Recognition of EspC by a helical minibinder

A phenylalanine stood near the middle of a long, largely nonpolar stretch of helix on EspC, an excreted virulence factor of the type VII secretion system of Actinomycetes. An 83-residue minibinder laid two helices along this site. All structures and binding effects described here were computed, and only experiments could confirm them.

Target sequence: MSADLVITEDMLAHMAGTFDDLGESAEEVAPQLPISVDGGIATDIITDLMGTLDYAGSTFAANCHGCADNLRTLVANHQENEATVMEYLHGLKEQMS

Starting binder: SEDLADIVTENYAVVDDDLDTILDILDEIEEAIDDLIASSDDEEDIADLKDIREDNSLAYRIVEDMREFLEAPYAPVIEVLSR

That phenylalanine, the target's F60, was surrounded by binder residues V15, D18, L19 and I22 of helix 1 and M66 of helix 2. Each variant was compared with the working design, the best sequence found up to that point.

The first variant, D to L at position 18 and L to K at position 36, left predicted binding about the same. In helix 1, leucine gave up a hydrogen bond to the target's N63 but lay against T59, F60 and N63, perhaps an even trade. Lysine met the target's T43 in place of A42 and I46. Neither mutation was kept.

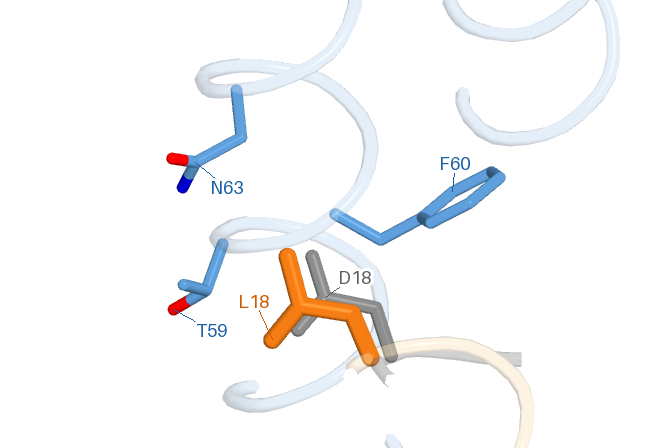
D to L at position 18, with the old side chain gray, the new one orange and target residues T59, F60 and N63 blue. Throughout, dashed lines are the polar contacts of just the one model drawn; some don't hold up in repeat predictions, and the text doesn't count them.

V to M at position 15 with I to F at position 29 was predicted to weaken binding. In helix 1, the valine had fitted against the target's F19, F60 and C64, and the isoleucine against L49, M50 and L53. Larger side chains may have crowded these sites, but the variant could not be placed reliably and was dropped.

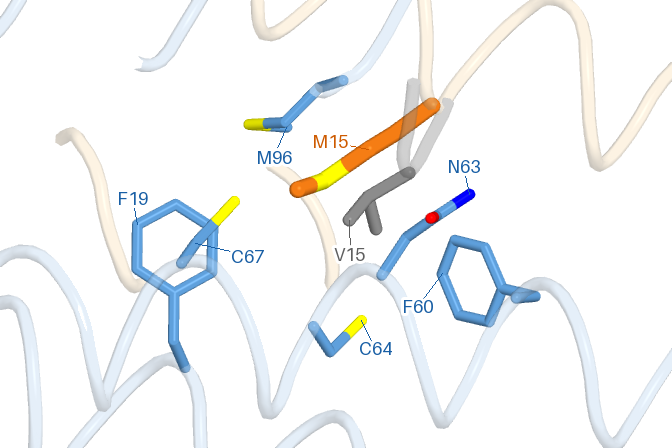
V to M at position 15, with target residues including F19, F60 and C64.

I to V at position 33 and I to L at position 52 made little difference to predicted binding. Position 33 only grazed the target's I46, before and after. In helix 2, the new leucine reached the target's V37 and I46, but contacts with L12 and F19 were lost elsewhere. The starting sequence remained the working design.

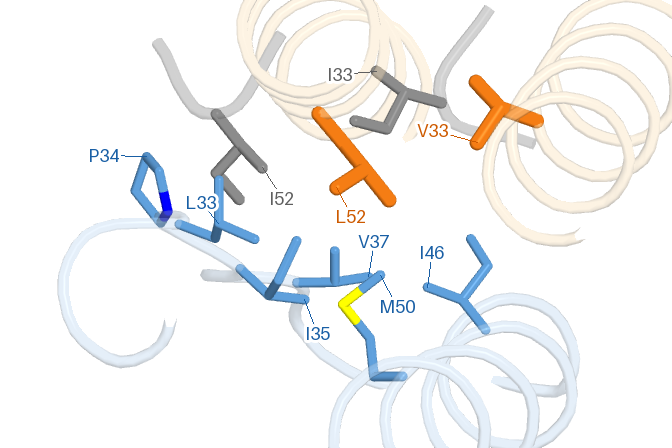
I to L at position 52 and I to V at position 33, with target residues including V37, I46 and M50.

Combining L to M at position 19, I to L at position 62 and Y to W at position 74 also left modelled binding level. Positions 19 and 62 kept their respective target partners, F60 and V29. Tryptophan, in helix 2, added the target's L71 to M15 and F19 without evident benefit, and the variant was set aside.

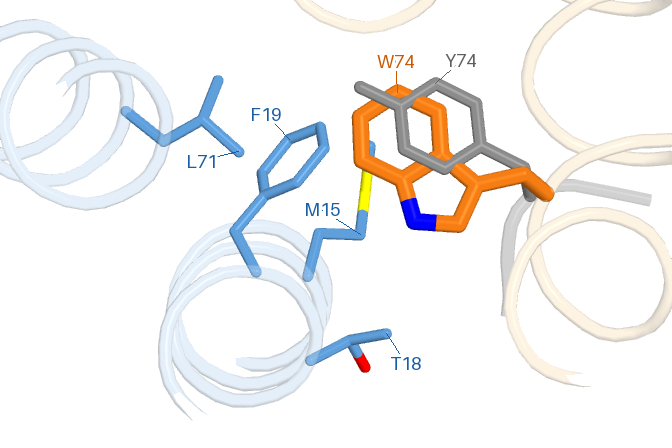
Y to W at position 74, with target residues M15, T18, F19 and L71.

N to T at position 11 with D to N at position 16 was predicted to strengthen binding, and this helix 1 pair entered the working design. Threonine touched the target's F19 and C67 as asparagine had, and its methyl group may have suited those nonpolar neighbors better. Position 16 lost a charge but had no lasting target contact in either form. Neither mutation could be credited alone.

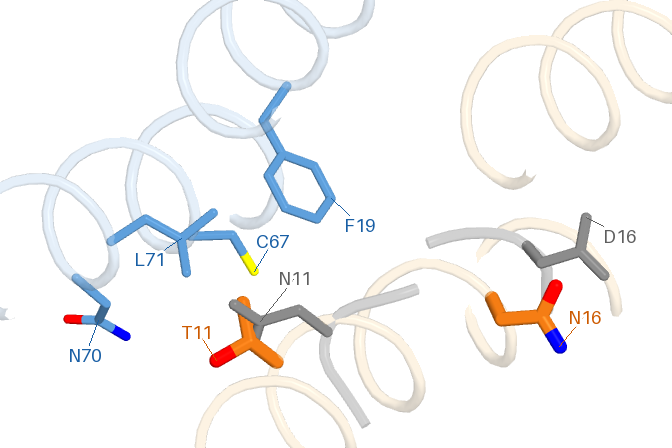
N to T at position 11 and D to N at position 16, with target residues F19, C67, N70 and L71.

A variant carrying V to E at position 8, L to I at position 19 and L to I at position 81 was predicted to weaken binding and was discarded. The binder shifted: position 8 left the target's M15 for Y88 and G91, and position 81 left T8 for I7, L89 and H90, while position 19 stayed on F60. Placing a charge at the nonpolar M15 contact may have driven the move.

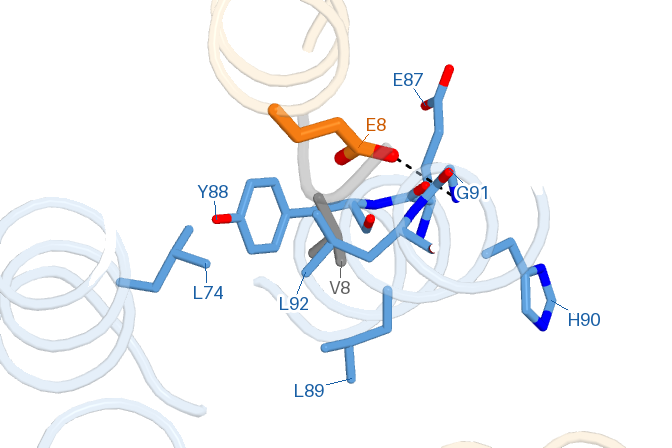
V to E at position 8, with target residues including L74, Y88 and G91.

A to F at position 32 with D to M at position 45 was predicted to weaken binding greatly. The helix 1 alanine had rested on the target's I46, and the helix 2 aspartate on I41. There may have been no room for a phenyl ring, though this rejected variant gave no trustworthy arrangement to inspect.

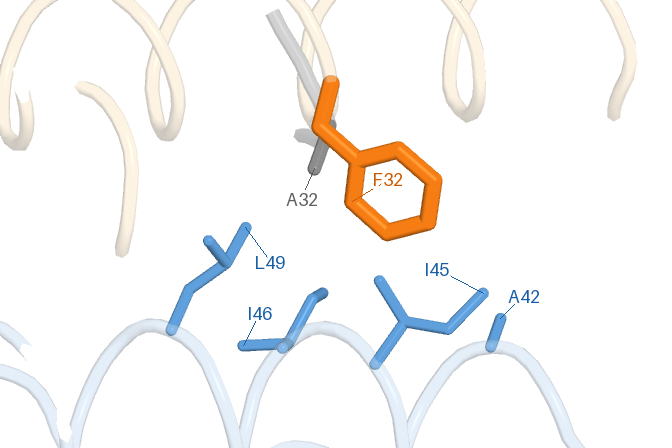
A to F at position 32, with target residues A42, I45, I46 and L49.

Much weaker binding was also predicted for L to W at position 19, L to A at position 26 and L to V at position 81. The leucines had met the target's F60, L53 and T8, respectively. Crowding at the first site or lost packing at the others could have been responsible, but the binder's placement was uncertain. None was retained.

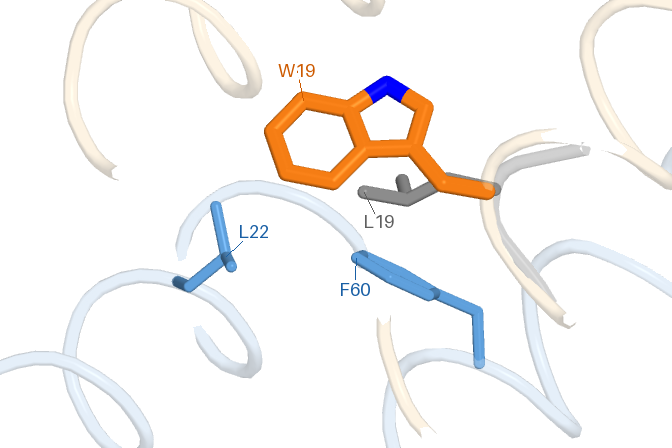
L to W at position 19, with target residues L22 and F60.

L to M at position 4 with V to R at position 80 was predicted to strengthen binding, and both were carried forward. Early in helix 1, leucine had touched the target's L74, whereas the longer, flexible methionine also reached I7 and L12. Late in helix 2, arginine lay against the target's L5 instead of M11. The pair may have held the target's amino-terminal segment more closely.

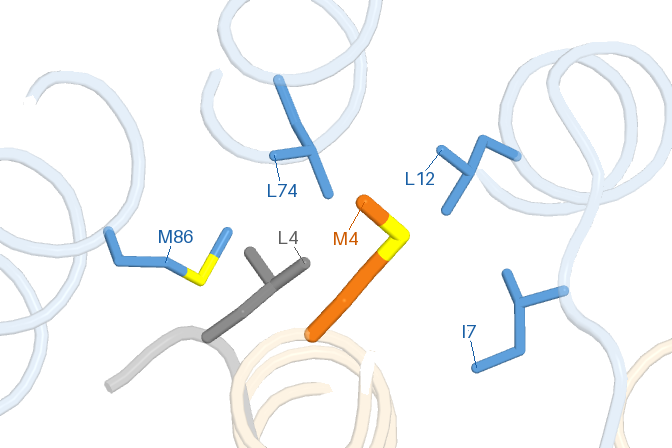
L to M at position 4, with target residues I7, L12, L74 and M86.

D to Y at position 48 and R to M at position 83 left predicted binding essentially unchanged and were not kept. Tyrosine, in helix 2, lost the aspartate's contact with the target's I41 and merely brushed V37 and D38. The binder's terminal residue lost a faint contact with the target's M1. Both positions appeared peripheral.

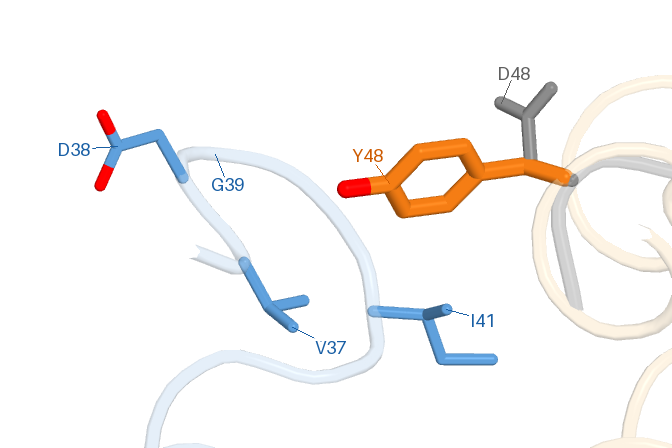
D to Y at position 48, with target residues V37, D38, G39 and I41.

No appreciable change in binding was predicted for D to E at position 48 with F to E at position 69, so the working design stood. Position 48 loosened its contact with the target's I41. The helix 2 phenylalanine had covered the target's T18, D21 and L22, while glutamate kept only L22, suggesting that the ring was dispensable.

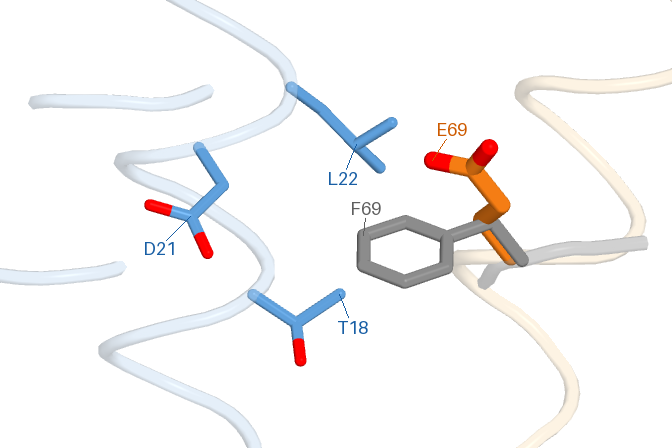
F to E at position 69, with target residues T18, D21 and L22.

In helix 2, L to I at position 49, L to I at position 70 and V to L at position 77 together left modelled binding much as it was. Position 77, formerly just within reach of the target, settled against its M11, L12 and M15, and position 70 added M15 and T18. However, position 49 lost the target's I41, and the binder's M4 and V8 also lost contacts. Gains and losses may have cancelled, and the variant was not adopted.

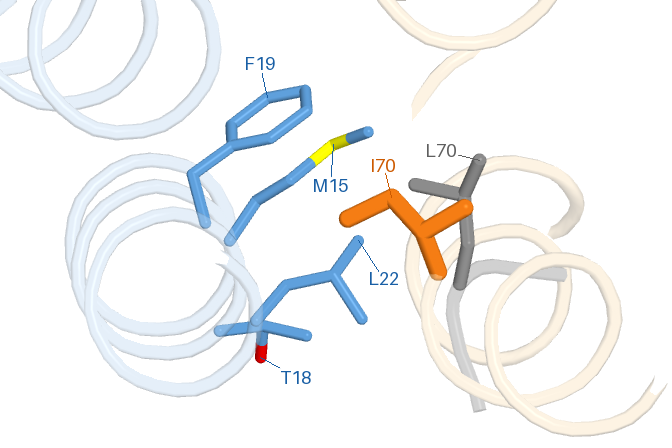
L to I at position 70, with target residues M15, T18, F19 and L22.

D to G at position 6 with D to E at position 18 was predicted to weaken binding sharply and was dropped. The contacts offered little explanation: glutamate retained the target's F60 and the hydrogen bond to N63, and position 6 had no stable target partner. Glycine may have destabilized helix 1, or the longer acid may have fitted awkwardly.

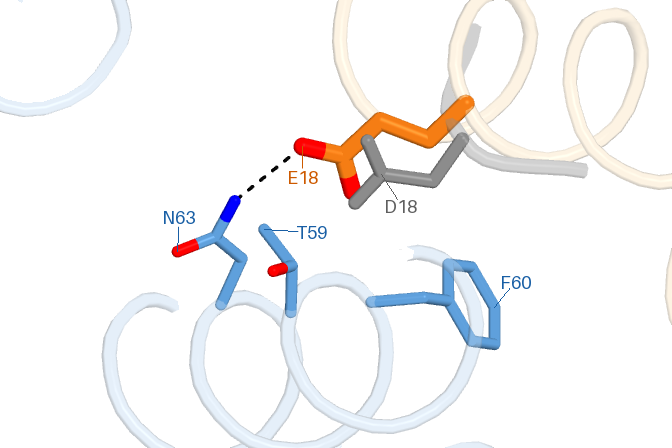
D to E at position 18, with target residues T59, F60 and N63.

M to Q at position 4 with P to Y at position 76 was likewise predicted to weaken binding greatly. Methionine had bridged the target's I7, L12 and L74, a greasy patch probably less suited to an amide. The helix 2 proline had skimmed the target's L5 and M11, where tyrosine may have been too bulky. No dependable complex emerged to distinguish these causes, and both mutations were discarded.

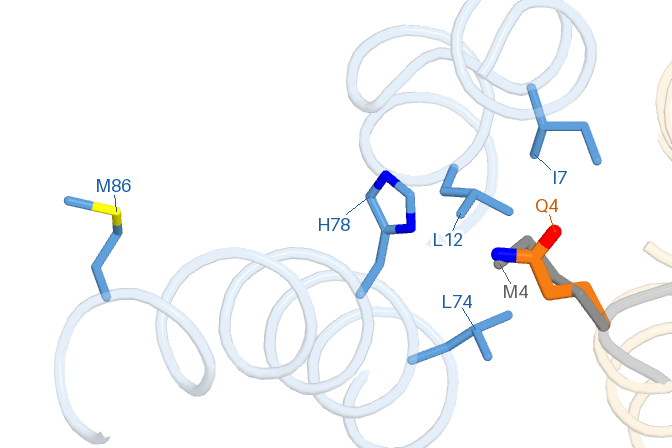
M to Q at position 4, with target residues including I7, L12 and L74.

Stronger binding was predicted for D to E at position 48, F to K at position 69 and V to L at position 77, which all joined the working design. Leucine again engaged the target's M11, L12 and M15, and the binder's R80 formed a salt bridge with the target's D4. Glutamate touched the target's I41, though near the like charge of D38, and lysine kept only L22. The mutations at 48 and 77, and the salt bridge, had appeared in neutral variants, so the gain may have depended on the lysine or on the combination.

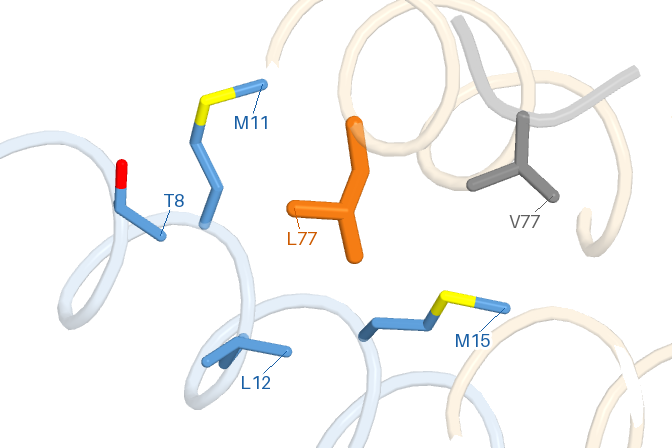
V to L at position 77, with the old binder laid onto the new pose beside target residues T8, M11, L12 and M15.

V to L at position 14, L to M at position 19 and A to I at position 59 were together predicted to strengthen binding and were kept. Positions 14 and 19 still met the target's N63 and F60, respectively, while isoleucine only grazed V29 and L33, where alanine had rested against L33. The contacts did not explain the gain, although longer side chains in helix 1 may have fitted the same partners more snugly.

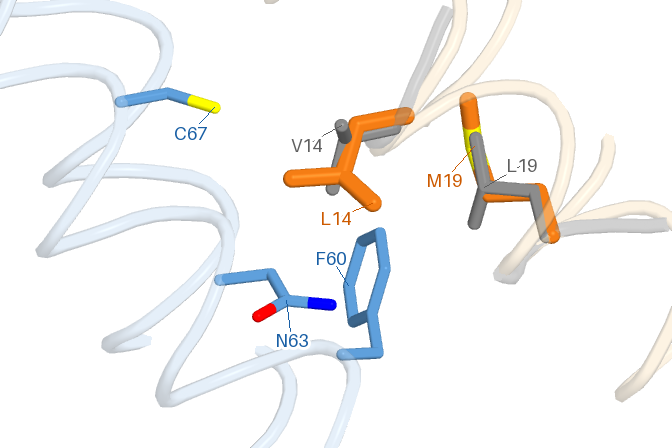
V to L at position 14 and L to M at position 19, with target residues F60, N63 and C67.

This variant was the best overall and was predicted to bind far more strongly than the starting binder.

Final binder: SEDMADIVTETYALVNDDMDTILDILDEIEEAIDDLIASSDDEEDIAELKDIREDNSLIYRIVEDMREKLEAPYAPLIERLSR

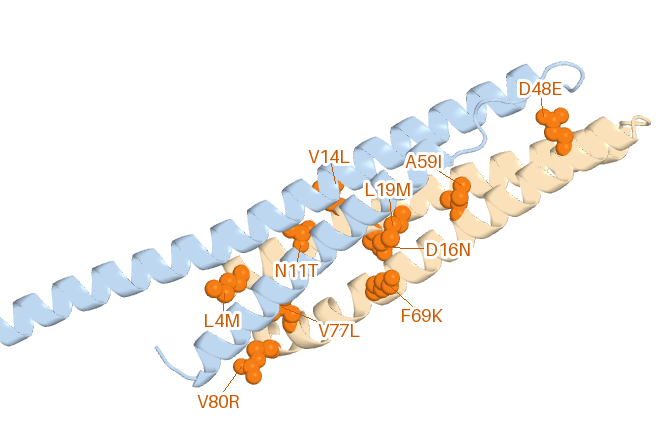
The final complex, with the target pale blue, the binder pale orange and side chains that differ from the start as orange spheres.

The predictions favored a long nonpolar face centered on the target's F60. Binder residues V15, M19, I22 and M66 enclosed that ring, I25, L26 and I29 continued along the target's L53, and T11 and L70 met its F19. Medium-sized aliphatic side chains and methionine suited this core, with threonine at position 11. At its edge, binder position 18 accepted either a hydrogen-bonding aspartate or a leucine. Near the binder's ends, the favored design placed methionine at position 4 against the target's L74, leucine at 77 against M11, L12 and M15, and arginine at 80 beside D4. Binder positions 48 and 69 tolerated varied chemistry.

The predictions disfavored variants with aromatic bulk at binder positions 19, 29, 32 or 76, methionine at 15, alanine at 26, polar or charged residues at 4 or 8, or glycine at 6 alongside glutamate at 18. Because every variant carried several mutations, each of these preferences remained an inference.